# Exploring a nanobody's interface with the calcium uniporter protein

The target was the calcium uniporter protein from Obtectomera.

Target sequence: MFYSLVPEVSVTYRRGLPVITVPLPSRRERCRFTLRPVSQTVGDLLEQVKAEDRGVERAVALAADERVRIASSDTVESLLENDFRLLINDIEYYVKSPTQVCTLVI

Starting nanobody, numbered sequentially along its chain: DVQLQASGGGSVQAGGSLRLSCVASQNIDDFAFMGWYRQVPGSQRERVALISHGDTSYAGSVEGRFTISRDNAKNSIYLQMNNLKPEDSAVYYCRAMGEGDYWGQGTQVTVSS

All structures and binding outcomes here were predicted by computation, not measured.

## 1. S57N/E99Y

Binder S57, in CDR2, only grazed target V38, while binder E99, in CDR3, rested against target Y13. Set against the starting design, the S57N/E99Y mutant was predicted to be a stronger binder.

N57 lay against target V38 and hydrogen-bonded to its backbone, and Y99 touched target V101 as well as Y13. Either the new bond or the broader aromatic surface could have helped. This mutant became the incumbent, the design on which further changes were made.

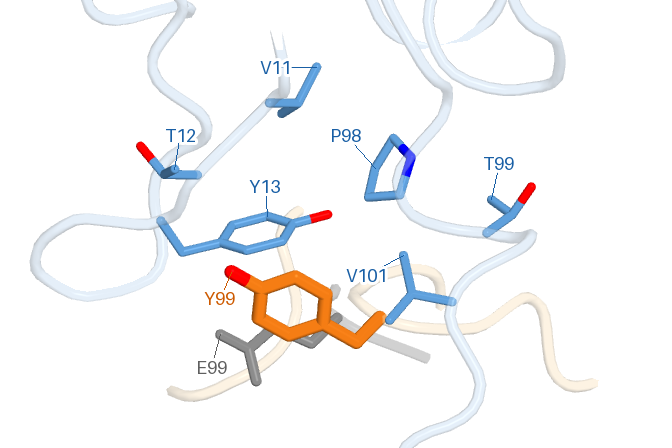
E99Y near target V11, T12, Y13, P98, T99 and V101, with the old side chain gray, the new one orange and target residues blue. Each close-up shows one of several predicted models, with close polar atoms joined by dashes; the text goes by what most predictions agree on, which may be fewer bonds.

## 2. D55Y/G100L

Binder D55, in CDR2, hydrogen-bonded to target S39, and binder G100, in CDR3, brushed target P98 and T99. Compared with the incumbent, D55Y/G100L produced far looser predicted binding.

The mutant could not be placed reliably on the target, leaving its contacts unknown. A lost hydrogen bond or crowding by either larger side chain was a plausible cause. Neither change was kept.

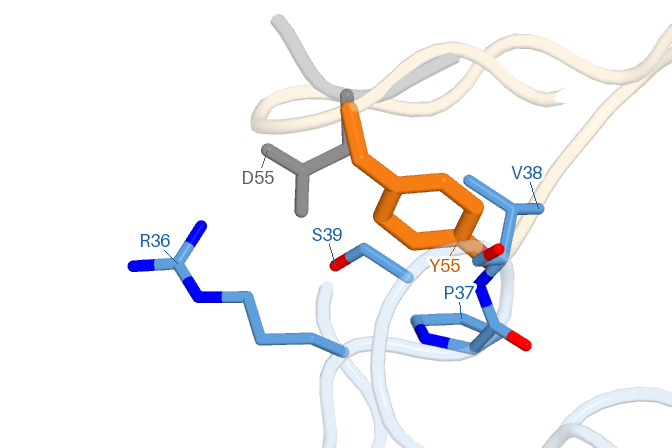
D55Y, laid onto the earlier design's pose, near target R36, P37, V38 and S39.

## 3. M97L/G98T

In CDR3, binder M97 touched target L80, E81 and T99, while the backbone of binder G98 hydrogen-bonded to target Y13. Taken as a whole, the M97L/G98T mutant was expected to bind more tightly than the incumbent.

Both positions retained their partners, so the contacts did not explain the gain. Leucine and threonine are less flexible than the residues they replaced, and may have steadied the loop. Both changes were carried forward.

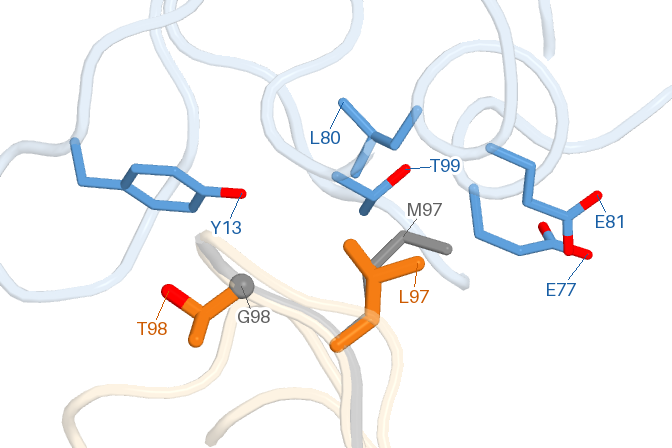
M97L/G98T beside target Y13, E77, L80, E81 and T99.

## 4. T98G/Y99F

Binder T98 and Y99 both engaged target Y13, the first by a backbone hydrogen bond and the second by packing. The T98G/Y99F mutant, set against the incumbent, was modelled as a weaker binder.

G98 preserved the bond, but F99 only skimmed target Y13 and P98. A more mobile loop or the missing hydroxyl may have let the ring drift. The incumbent stayed.

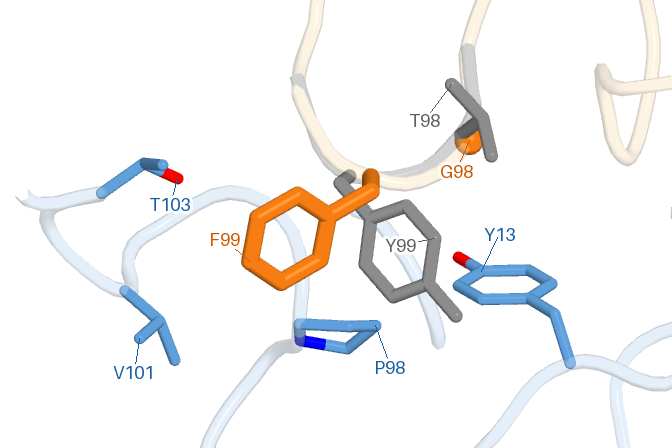
T98G/Y99F with target Y13, P98, V101 and T103.

## 5. F31Y

Binder F31, in CDR1, had only marginal contact with target G16. F31Y produced much looser computed binding than the incumbent showed.

No trustworthy bound structure emerged. Tyrosine adds just a hydroxyl, so the ring may have occupied a snug, nonpolar space that supported the loop. F31 was retained.

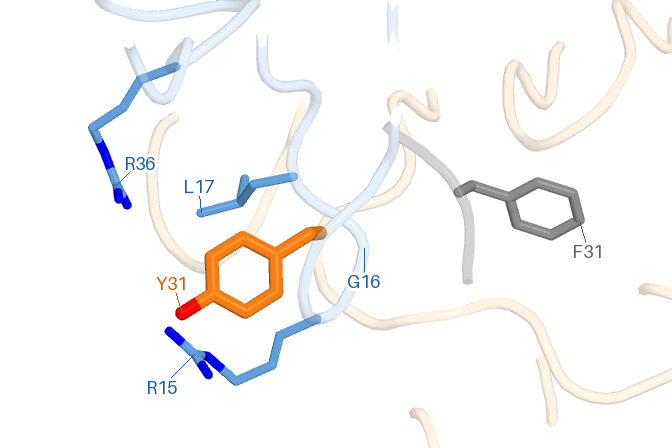
F31Y, superimposed on the earlier design's pose, near target R15, G16, L17 and R36.

## 6. I51Y

Binder I51, in CDR2, scarcely reached target V38. Taken alone, I51Y was predicted to make the nanobody bind more tightly than the incumbent.

Y51 itself remained peripheral, but nearby binder H53 gained a hydrogen bond to the backbone of target R15 and, through its own backbone, one to target R36. The tyrosine probably acted indirectly, by adjusting how CDR2 sat. This mutant became the incumbent.

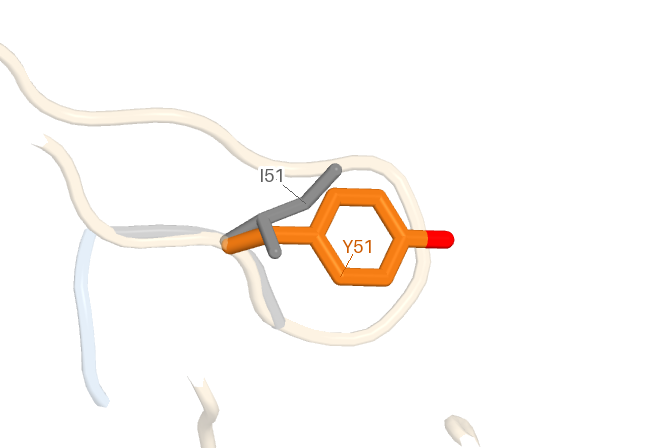
I51Y, with no target residue close enough to be drawn.

## 7. L50M/Y51M

Binder L50, in CDR2, sat against target V38 and E77, while binder Y51 only grazed that valine. Set against the incumbent, the L50M/Y51M mutant was predicted to be a far weaker binder.

M50 no longer reached target E77, and binder H53 lost its bond to the target R15 backbone. The flexible methionines may have loosened both the direct packing and the support for CDR2. Both were discarded.

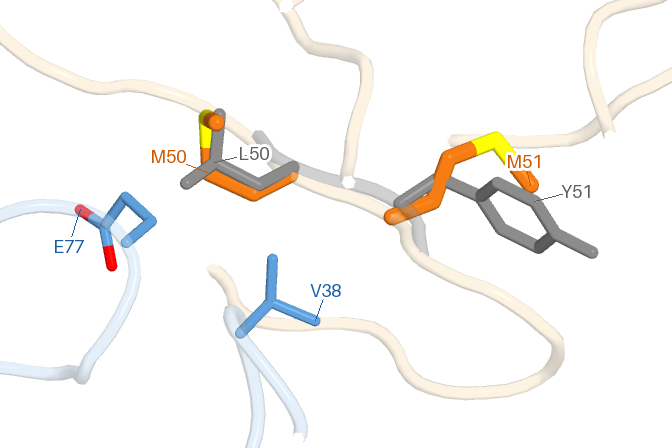
L50M/Y51M beside target V38 and E77.

## 8. L97W/T98G

Binder L97 nestled among target L80, E81 and T99, and the backbone of binder T98 bonded to target Y13. Compared with the incumbent, L97W/T98G produced far looser modelled binding.

W97 touched target L80, P98 and T99 but not E81, and G98 lacked the backbone bond. Binder A32, R95 and D101 also lost their packing against target P18, E81 and T99, respectively. Glycine had supported that bond in earlier designs, which suggested that the bulky tryptophan helped displace the loop. The incumbent stood.

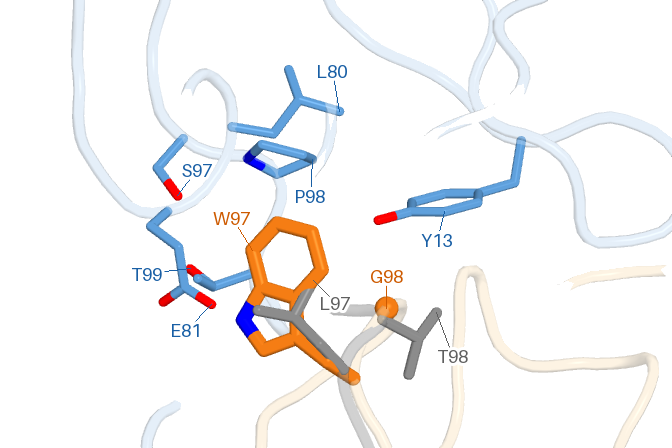
L97W/T98G among target Y13, L80, E81, S97, P98 and T99.

## 9. L97R

Binder L97 offered a compact, nonpolar surface to target L80, E81 and T99. On its own, L97R was expected to make the nanobody bind less tightly than the incumbent.

R97 traded that packing for hydrogen bonds to target S97 and the backbone of target L80. Binder D101 also came close to the like-charged target E81. The new bonds apparently did not repay the lost packing and added repulsion, and leucine stayed.

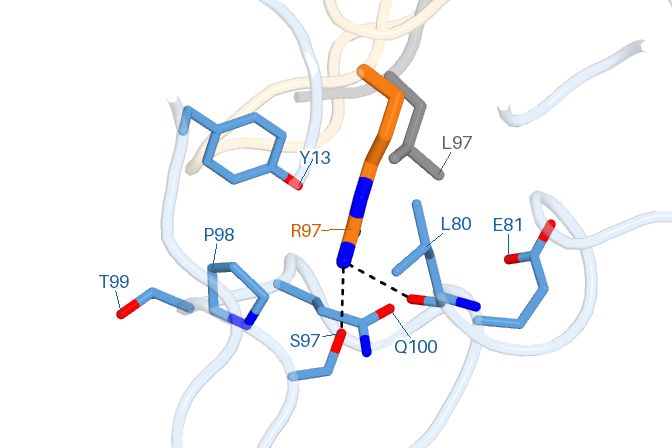
L97R with target Y13, L80, E81, S97, P98, T99 and Q100.

## 10. H53R

Binder H53 lay against target G16 and L17, hydrogen-bonded to the target R15 backbone, and used its own backbone to bond to target R36. Against the incumbent, the H53R mutant was computed to be a much weaker binder.

R53 kept these contacts except the bond to target R36. A long, positive side chain probably fitted poorly near the target's R15 and R36. Histidine was kept.

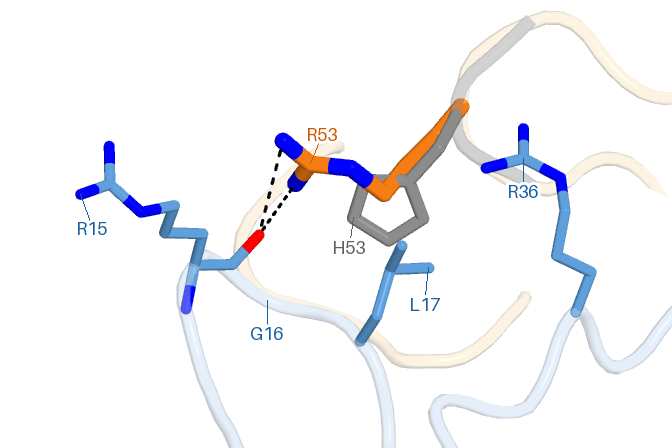
H53R beside target R15, G16, L17 and R36.

## 11. D29Y

Binder D29, in CDR1, lay at the fringe of target R15 and G16. Relative to the incumbent, D29Y produced far looser predicted binding.

Y29 brushed only target G16, and the hydrogen bond from binder H53 moved from the backbone of target R15 to that of G16. Removing a negative charge near the arginine may have unsettled the fit to this target loop. The change was dropped.

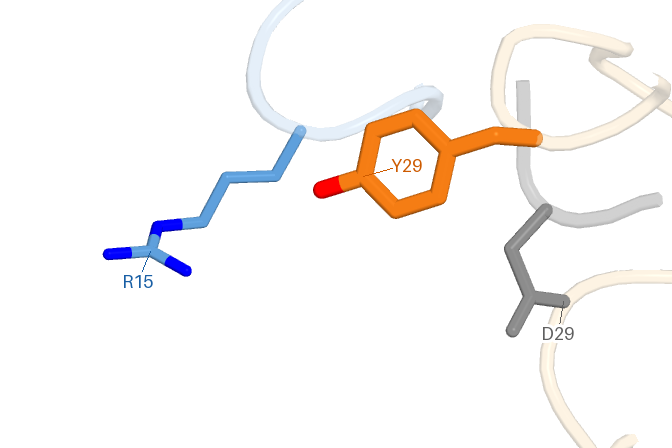
D29Y near target R15.

## 12. L50I/L97I

Binder L50 contacted target V38 and E77, and binder L97 contacted target L80, E81 and T99. Taken together, L50I/L97I was expected to make the nanobody bind far less tightly than the incumbent.

I50 kept its partners, but I97 held only target T99. Binder F33 and N57 lost their contacts with target V38, including the asparagine's hydrogen bond. A new backbone bond between binder G100 and target P98 did not compensate. Isoleucine branches closer to the backbone than leucine, so shape probably mattered at one or both sites. The leucines remained.

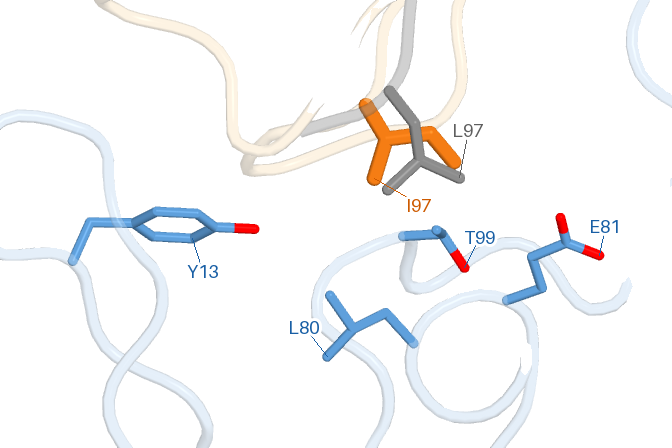
L97I with target Y13, L80, E81 and T99.

## 13. L50K/G100S

Binder L50 spanned target V38 and E77, while binder G100 hardly met target T99. The L50K/G100S mutant, set against the incumbent, was predicted to be a far weaker binder.

K50 kept the packing and added a salt bridge to target E77, S100 stayed peripheral, and binder R95 lost its packing against target E81. Partly burying a lysine may have cost more than the bridge returned, or the loop may have needed glycine's flexibility. Neither change was adopted.

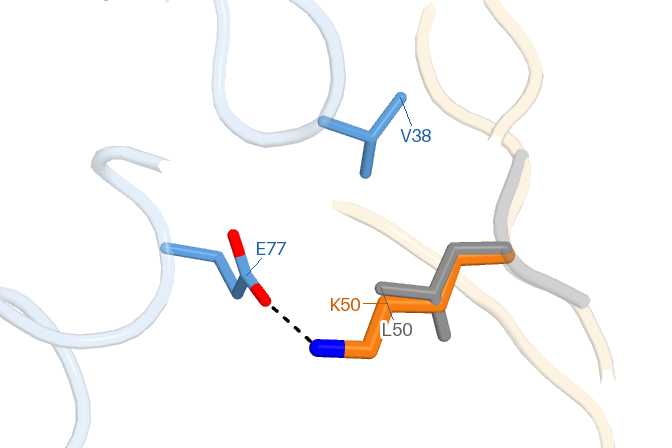
L50K beside target V38 and E77.

## 14. F33L/L97H

Binder F33, in CDR1, covered target P37, V38, E77 and L80, and binder L97 met target L80, E81 and T99. Compared with the incumbent, F33L/L97H produced much looser computed binding.

L33 reached only target V38 and E77, and H97 exchanged its packing for a hydrogen bond to target Y13. The salt bridge from binder R95 switched from target E81 to E77. Both changed positions had let go of target L80, a likely source of the loss. The incumbent was unchanged.

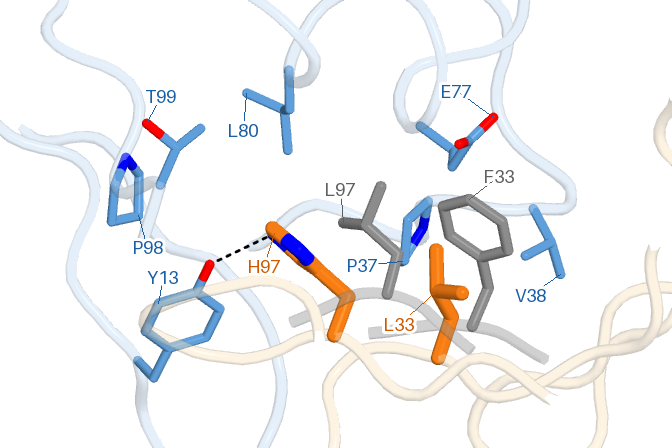
F33L/L97H among target Y13, P37, V38, E77, L80, P98 and T99.

## 15. F31L/G100S

Binder F31 and G100 made only glancing contact with target G16 and T99, respectively. As a pair, F31L/G100S was predicted to leave the nanobody far less tightly bound than the incumbent.

L31 still grazed target G16, and S100 grazed target T103, so the contacts explained little. Either original residue may have maintained its loop's shape, and both were retained.

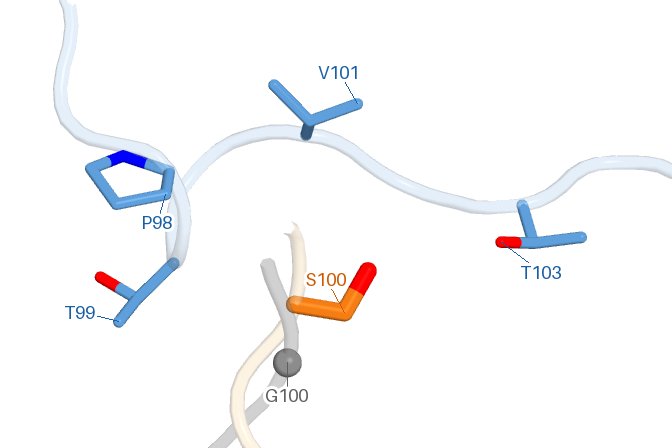
G100S near target P98, T99, V101 and T103.

## 16. T56S

Binder T56, in CDR2, lightly brushed target V38. Set against the incumbent, the T56S mutant was modelled as a roughly equivalent binder.

S56 made the same faint contact, suggesting that threonine's extra methyl group contributed little. The change was not carried forward.

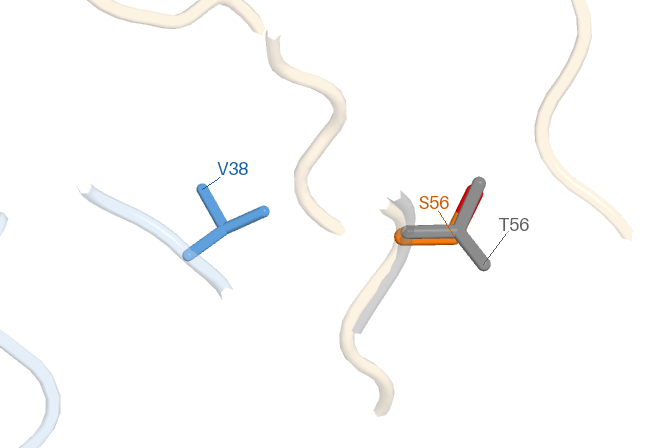
T56S beside target V38.

## 17. D30H/D101N

Binder D30, in CDR1, skirted target G16, and binder D101, in CDR3, rested on target T99. Compared with the incumbent, D30H/D101N produced looser predicted binding.

Both new residues kept those contacts. Binder Y37 gained a hydrogen bond to target E77, but binder L97 and R95 lost their packing against target L80 and E81, respectively. Removing the negative charges may have shifted the nanobody against this target helix. Neither change was kept.

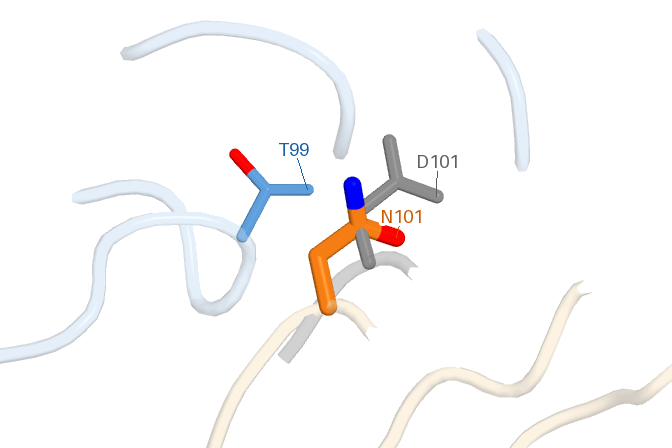
D101N beside target T99.

## The best design and what the predictions favored

The best design was mutant 6, which carried I51Y/S57N/M97L/G98T/E99Y. It was predicted to bind far more tightly than the starting nanobody, and its interface was modelled with confidence.

Final sequence: DVQLQASGGGSVQAGGSLRLSCVASQNIDDFAFMGWYRQVPGSQRERVALYSHGDTNYAGSVEGRFTISRDNAKNSIYLQMNNLKPEDSAVYYCRALTYGDYWGQGTQVTVSS

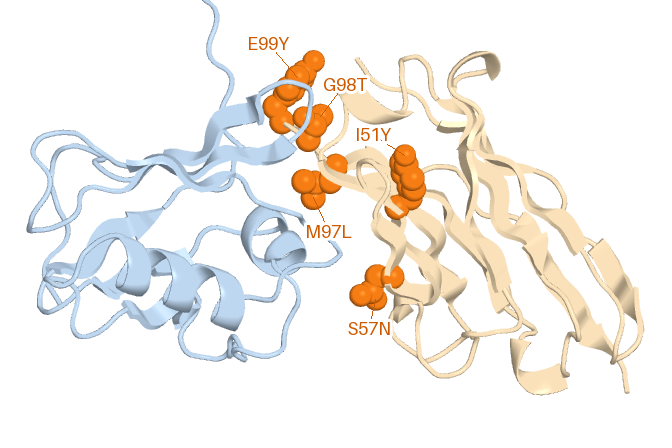
The whole final complex, with the target pale blue, the binder pale orange and side chains that differ from the start as orange spheres.

The predictions favored a closely fitted nonpolar center: an aromatic residue at binder position 33 and leucines at 50 and 97, together covering target P37, V38, E77, L80, E81 and T99. Around it they favored precise polar contacts. Binder H53 bonded to target R15 and R36, binder D55 to target R36 and S39, binder N57 to the target V38 backbone, binder R95 to target E81, and the backbone of binder T98 to target Y13.

They also favored keeping binder D29, F31 and Y51, although these hardly touched the target. The evidence for binder Y99 and G100, as for F33, L50, D55, N57 and T98, came only from paired changes, and R95 was never varied. Binder position 56 accepted either threonine or serine.

The predictions argued against bulky, charged or differently branched replacements for the central leucines, and against arginine at binder position 53. Against this target, they favored preserving the central packing over trading it for a new hydrogen bond or salt bridge.